Designing a nanobody against molybdenum cofactor biosynthesis protein B

The target is molybdenum cofactor biosynthesis protein B, with this sequence: MGHLEHKEDAKANKPLNVYVVTLSDTRRENNDESGKYIRERLISFSHNVSGYSIIKDDKDLLEGLVVKICLPDVKLPIDAVIINGGTGVSFKDMTYETLRDIYDKELYGFGELFRSLSYKEIGSSSIMSRASAGIYNGKIIFSVPGSMNAVKLAMENIILGEIGHIYYEISKHLT

The binder is a nanobody of 113 residues, starting from this sequence: QVQLQESGGGLVQAGGSLRLSCAASGNKRLLNIMGWYRQAPGKEREFVAAIFIDGETNYADSVKGRFTISRDNAKNTVYLQMNSLKPEDTAVYYCASLIRHYWGQGTQVTVSS

A model of the two together, with the target as the first chain:
């Protein structure tokens, strides 16, 4: 009895396999400071960066990549995806519309909390930051703005602290 | 929304072949990435194959080399060619839109030993 409870607690704290996606028409690996920050912080929390892609800010490219990396394929074990970029309100900002169609369950609280924290930094302009999170094929997807400040805010105040618990909750009934 | 209708299921002996078809209609964006899942009695639905808008394909390890997914964009139809069938392939096969999990009604495939 007691060792089973410990195993469940250990599952909530186990390393996760995370894929990092940067949406940018201009960034490359050597100058993707936000993508680098995400990857380094994941490693510092003992997670594995299972993959990293920079793709153009394009609805079809993002859609194809997210579906592909979230397929139930054991060759590339993925527990979560962190996406930065394309979350504004311009006609070219299509990340939320793309992911909304993908999510099996949207975690509305992520966007709410992100904008609440962002309010402390940029005031009411935070309403234009369309950060979101959700579950797709048993995997966690986080979508944040591409600026370094937004990435730091999301990673340090929400994602790193909650990703293990979210994973535990979505996976505890799959065994 | 989309409408998906599977056909081509049936009873076949081990070692045989079947070709499943899925007629698709509706929102074209939701048809960009299509696939097949299957569900045996008492088991969870499992991934079989996917085909992406660029023609790239992915397969579950249990069917790789035996099954082939393809599509005819002019007819809005997705196919699953199933060769070298085994009794463990017995299941209801569902056509799916993978962008949002829209499912067909399913077609039964039974492989007898």

The site on the target spans helical residues from Lys59 to Lys68 and at Asp101 and Ile102, strand residues Asp104 and Tyr136, and loops that include Leu71, Pro72 and Asn137. Numbering runs sequentially along each chain and follows no antibody scheme. Every structure and every effect on binding described here comes from computation, not experiment. Each candidate is compared with the parent sequence, the best design up to that point.

What happens when the binder takes Asn32Tyr in CDR1 and Phe52Asp in CDR2? Asn32 hydrogen-bonds to target Glu63, while Phe52 rests against target Gly64, Val67 and Lys68. The candidate ranks far worse and is dropped. It cannot be placed reliably on the target. Putting a charge in place of a packed ring is plausibly costly, but either mutation could be responsible.

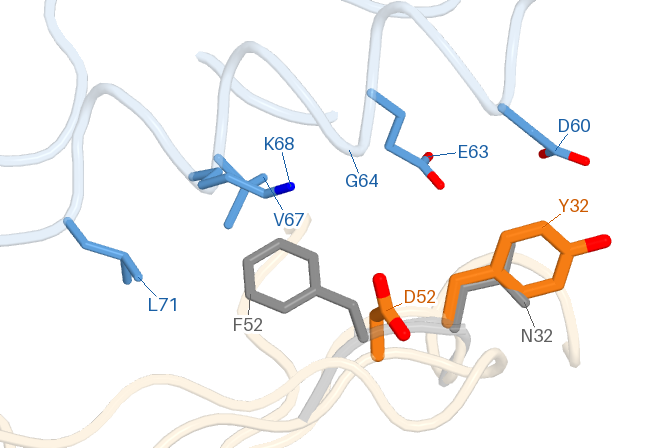
Phe52Asp and Asn32Tyr are overlaid on the parent pose near target Glu63, Val67 and Lys68, with old side chains gray, new ones orange and target residues blue. These views use one predicted model apiece and draw its polar contacts as dashes; the text follows the consensus of the predictions, so the two can differ.

How does Ile33Phe fare, given that this CDR1 isoleucine touches target Glu63 and Val67? It gives a poorer predicted binder, so the parent sequence stands. The ring keeps both contacts and reaches target Gly64, but binder Phe52 loses Gly64 and binder Asn32 loses its hydrogen bond. The added bulk probably unsettles its neighbors.

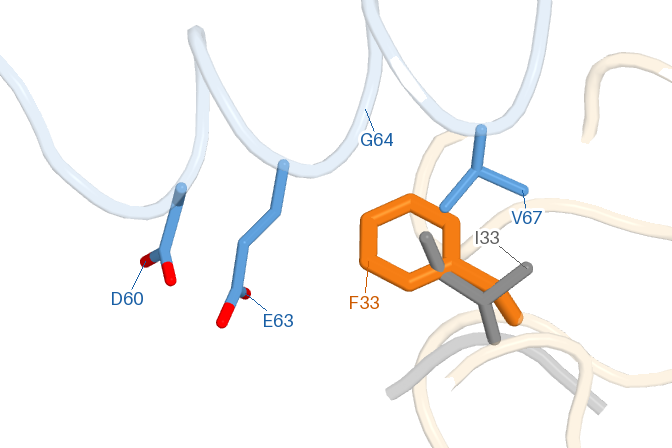
Ile33Phe is shown with target Glu63, Gly64 and Val67.

What does Asn32Gln do by lengthening the binder amide that bonds to target Glu63? It is expected to reduce affinity and is not kept. Glutamine only grazes target Asp60 and Glu63, and binder Ile33 loses contact with Glu63. The hydrogen bond seems to depend on asparagine's shorter reach.

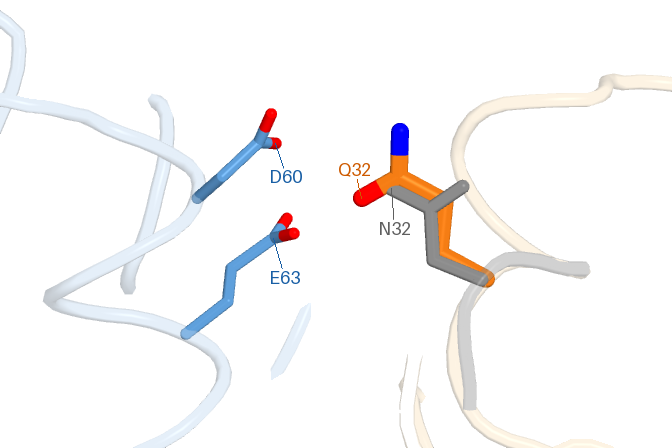
Asn32Gln is shown beside target Asp60 and Glu63.

What follows from Ile99Asn, Arg100Trp and His101Val in CDR3? Binder Ile99 lies against target Glu63 and Asp101, and Arg100 forms a salt bridge with that aspartate and a hydrogen bond to its backbone. Binder His101 hydrogen-bonds to target Asp104 and Asn137 and leans on Tyr136. This candidate ranks much lower and is discarded. No trustworthy pose emerges, perhaps because so many adjacent contacts are altered at once.

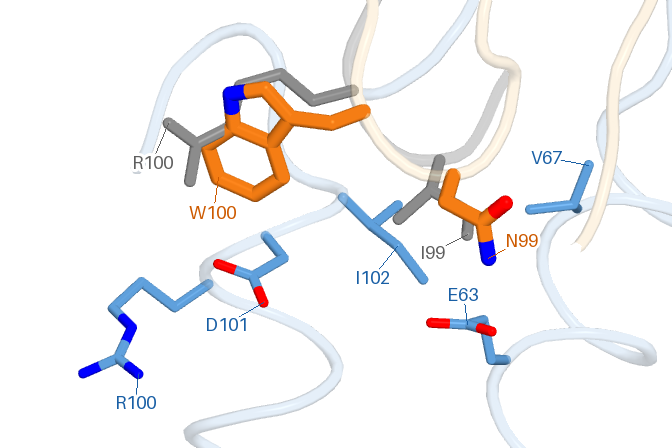
Ile99Asn and Arg100Trp are overlaid on the parent pose near target Glu63, Asp101 and Ile102.

What if Ile99Arg alone replaces the binder isoleucine beside the target's acidic Glu63 and Asp101? The result is a far poorer predicted binder, and isoleucine stays. Arginine touches both acids and forms salt bridges with them, so the contacts do not explain the loss. Stripping water from a large charged group may cost more than those bridges repay.

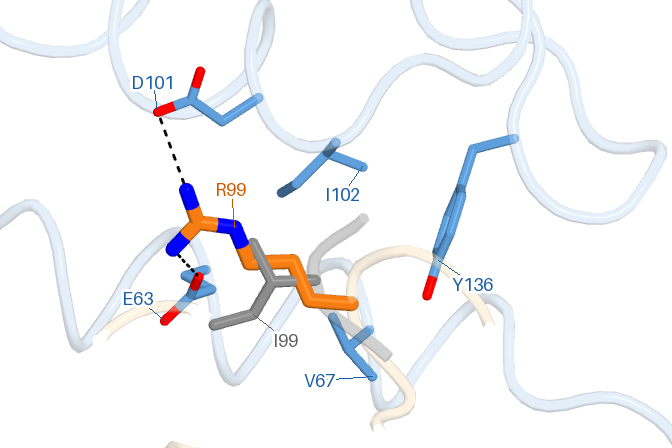
Ile99Arg is shown among target Glu63, Val67, Asp101 and Ile102.

How does Ile99Lys, at that same contact with target Glu63 and Asp101, compare with the parent sequence? It ranks worse and is set aside. Lysine pairs with target Glu63 and touches Ile102, but approaches the positive target Lys59, while binder Arg29 loses its own bridge to Glu63. Again, a long charged side chain appears ill suited here.

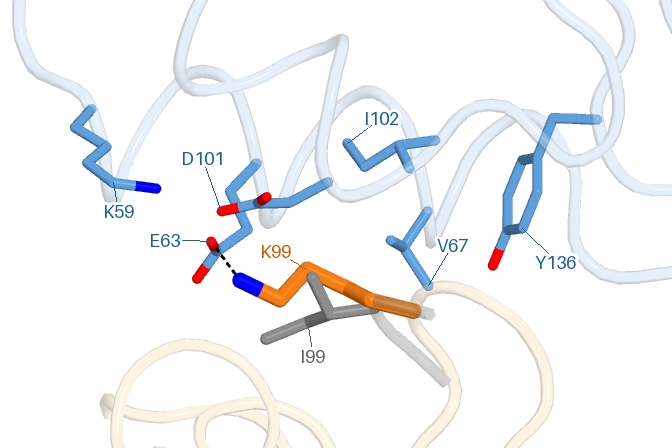
Ile99Lys is shown with target Lys59, Glu63, Asp101 and Ile102.

What comes of Glu56Lys in CDR2 with Arg100Leu in CDR3? The old residues form salt bridges with target Lys68 and Asp101, respectively. The pair is expected to reduce affinity and is not retained. Lysine finds no steady partner, and leucine merely brushes target Asp101. Binder Leu30 now meets that aspartate, and Asn32 switches from target Glu63 to Asp60. The missing bridges are a likely cause, though their shares are unknown.

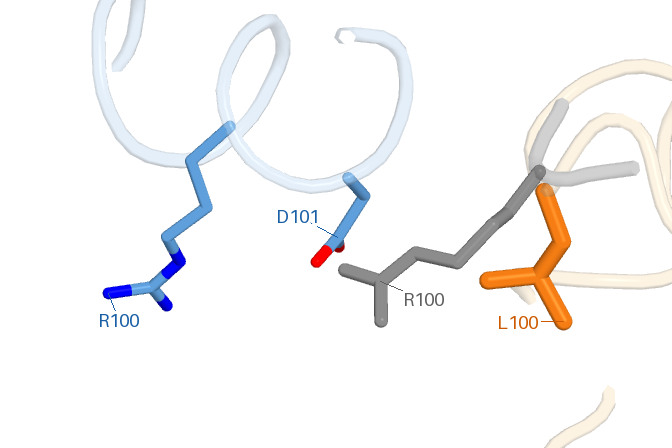
Binder mutation Arg100Leu is shown beside the target's Arg100 and Asp101.

Where do Leu30Phe in CDR1 and Asn58His in CDR2 leave the design? Leu30 has no steady target contact, and Asn58 touches target Leu71. The candidate ranks higher and becomes the parent sequence. Phe30 settles against target Asp101 and His58 spans target Lys68 and Leu71, although binder Arg29 gives up target Lys59 and Glu63. The rings probably cover more surface, but neither can be credited alone.

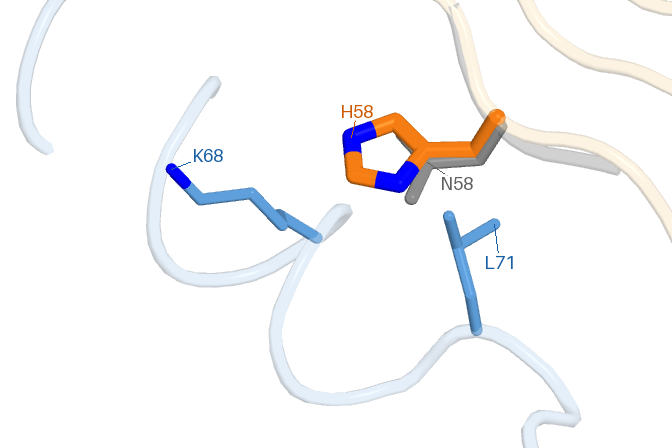
Asn58His is shown with target Lys68 and Leu71.

What is the effect of His58Tyr, Arg100Tyr and His101Val? Binder His58 touches target Lys68 and Leu71, Arg100 pairs with target Asp101, and His101 engages target Asp104, Tyr136 and Asn137. The combination ranks far worse, leaving the parent sequence unchanged. Tyr58 keeps the same partners, Tyr100 trades the salt bridge for packing and a backbone hydrogen bond, and Val101 scarcely reaches target Asp104. Binder Asn32 also loses its bond. The lost polar contacts are the likeliest explanation.

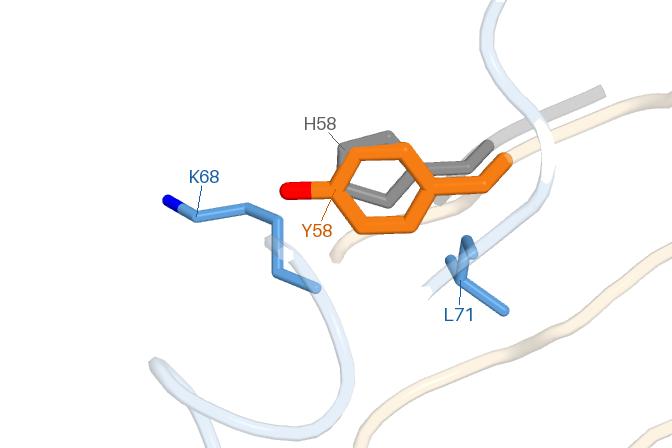
His58Tyr is shown with target Lys68 and Leu71.

How does the binder respond to Phe52Leu, Glu56Asp and Arg100Thr? Phe52 now covers target Gly64, Val67, Lys68 and Leu71, while the other two pair with target Lys68 and Asp101. Affinity is expected to fall sharply, and none is kept. Asp56 preserves its bridge, but Leu52 holds only target Lys68, Thr100 has no steady partner, and binder Asn32 loses its bond. Losing the ring, the arginine or both probably accounts for this.

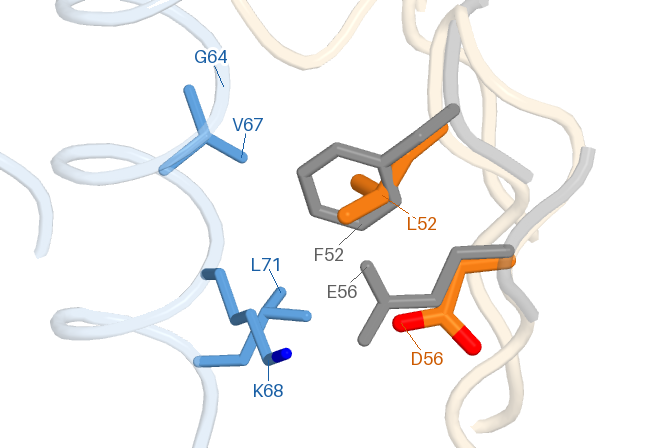
Phe52Leu and Glu56Asp are shown with target Gly64, Val67, Lys68 and Leu71.

What about Leu98Arg with Ile99Thr in CDR3? Leu98 sits against target Val67 and hydrogen-bonds through its backbone to target Tyr136, while Ile99 touches target Glu63 and Asp101. A much poorer predicted binder results and is dropped. Its placement is too uncertain to read contacts from, but these positions may need their hydrophobic character.

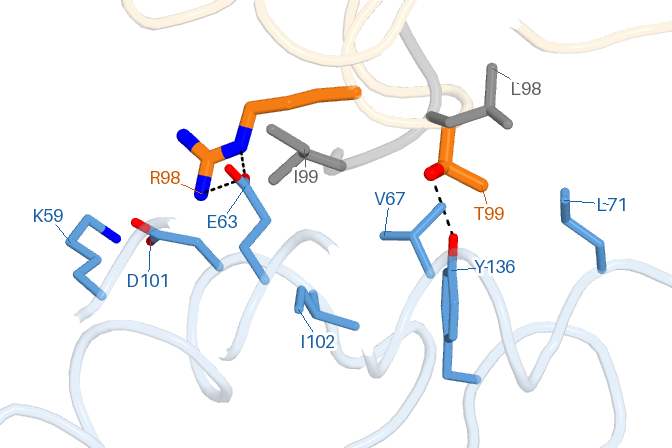
Leu98Arg and Ile99Thr are overlaid on the parent pose near target Glu63, Val67, Asp101 and Tyr136.

What happens with Ile33Glu, where the CDR1 isoleucine meets target Glu63 and Val67? This mutation is expected to enhance affinity and enters the parent sequence. Glutamate keeps both contacts despite the like charge of Glu63. Binder Ala50 gains target Leu71 and binder Arg100 bonds to the backbone of target Asp101, while binder His101 slips off target Tyr136. The local contacts do not explain the gain, which may reflect a small shift in how the nanobody sits.

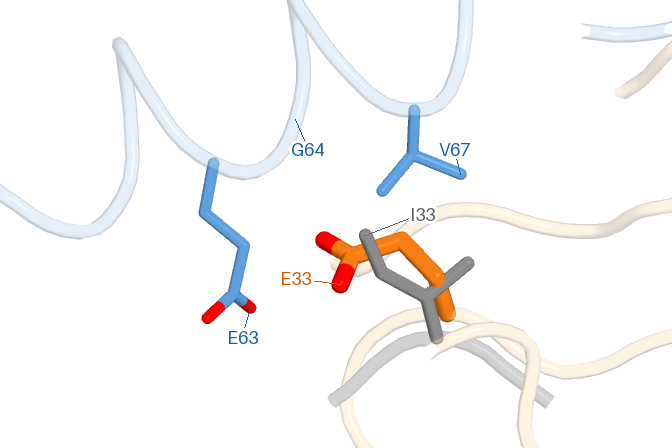
Ile33Glu is shown with target Glu63, Gly64 and Val67.

How does Ile99Arg fare in this parent sequence, where the isoleucine only skims target Glu63, Val67, Asp101 and Ile102? It ranks far lower and is rejected. Arginine again bridges both target acids, and binder Asn32 loses its hydrogen bond. The same outcome in two backgrounds suggests a poor fit for arginine at this position.

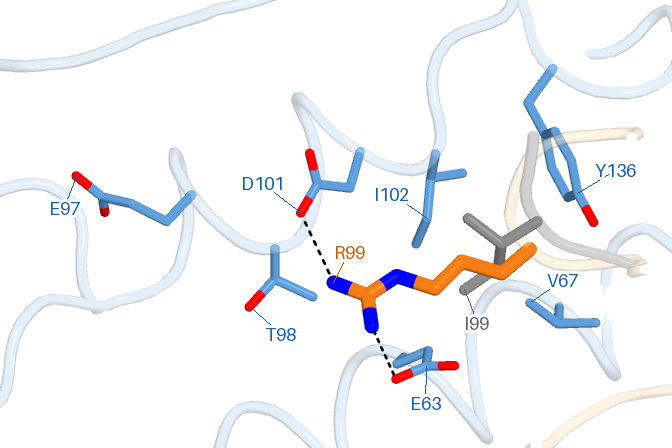
Ile99Arg is shown among target Glu63, Glu97, Thr98 and Asp101.

What do Glu56Asn and Tyr59Lys in CDR2 do together with Ile99Val? Glu56 pairs with target Lys68, Tyr59 has no steady partner, and Ile99 makes only glancing contacts. The candidate is a better predicted binder, and all three mutations carry forward. Val99 nestles against target Glu63, Asp101 and Ile102, and binder His101 gains a hydrogen bond to target Asn137. Asn56 loses the bridge, and binder Lys59 just grazes target Asp73. Valine's fit is a plausible reason, though no candidate isolates it.

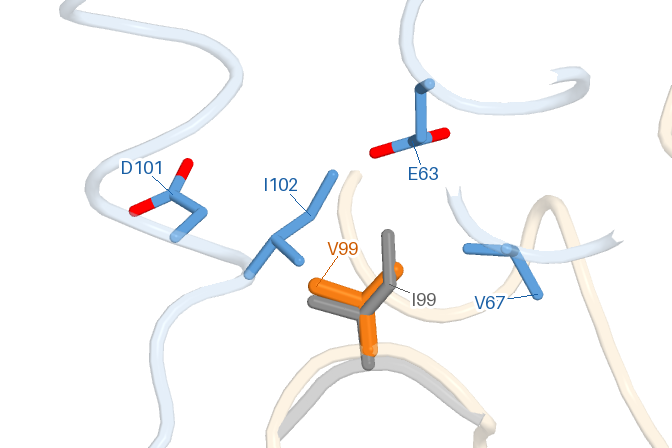
Ile99Val is shown with target Glu63, Val67, Asp101 and Ile102.

What results from Lys28Ile in CDR1 together with Glu33Ile and Val99Ile? Lys28 makes no steady contact, Glu33 touches target Glu63 and Val67, and Val99 touches target Glu63, Asp101 and Ile102. The candidate ranks far worse and is not adopted. Ile28 finds no partner and Ile33 keeps the same neighbors, but Ile99 misses target Ile102. Binder framework residues Tyr37 and Phe47 also lose target Pro72 and Asp73, respectively. This fits a preference for Glu33 and Val99, although Lys28Ile may contribute.

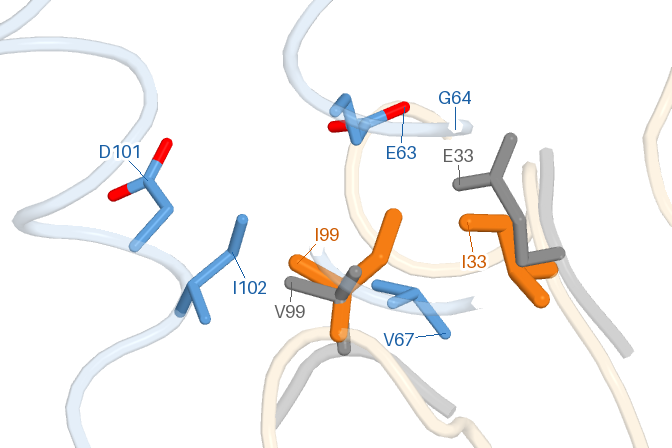
Val99Ile and Glu33Ile are shown with target Glu63, Val67, Asp101 and Ile102.

The best design overall carries Leu30Phe, Ile33Glu, Glu56Asn, Asn58His, Tyr59Lys and Ile99Val. It ranks far better than the starting nanobody, and its interface is predicted with confidence. Its sequence is: QVQLQESGGGLVQAGGSLRLSCAASGNKRFLNEMGWYRQAPGKEREFVAAIFIDGNTHKADSVKGRFTISRDNAKNTVYLQMNSLKPEDTAVYYCASLVRHYWGQGTQVTVSS

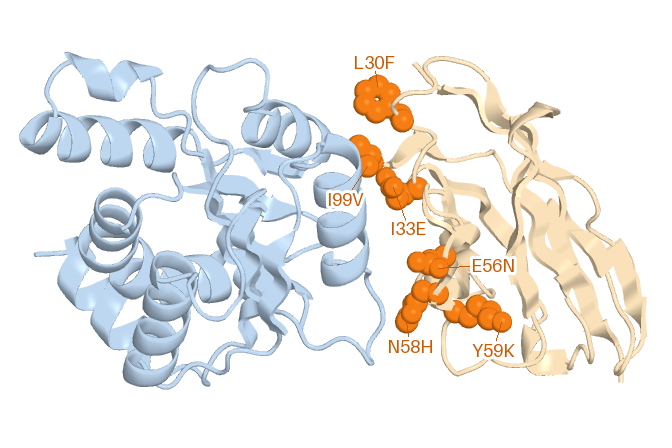
The whole final complex is shown with the target pale blue, the binder pale orange and side chains that differ from the start as orange spheres.

Against this target, the predictions favor a CDR3 that combines hydrophobic packing with specific polar contacts. Binder Leu98 rests on target Val67, and a small nonpolar residue at 99 fits beside target Ile102. Binder Arg100 holds target Asp101, and binder His101 bonds to target Asp104 and Asn137. Every candidate replacing Leu98, Arg100 or His101 ranks lower, though always with other mutations present.

In CDR1 and CDR2, the predictions favor the short amide of Asn32 facing target Glu63, glutamate at 33, and an aromatic Phe52 over target Val67 and Lys68. Binder Phe30 and His58 are favored as a pair, touching target Asp101 and Leu71, while framework Tyr37 and Phe47 cover target Pro72. The salt bridge from binder position 56 appears dispensable.

The changes to avoid in the binder are a larger side chain at 32, a bulky ring at 33 and a long positive side chain at 99, even though the neighboring target acids seem to invite one.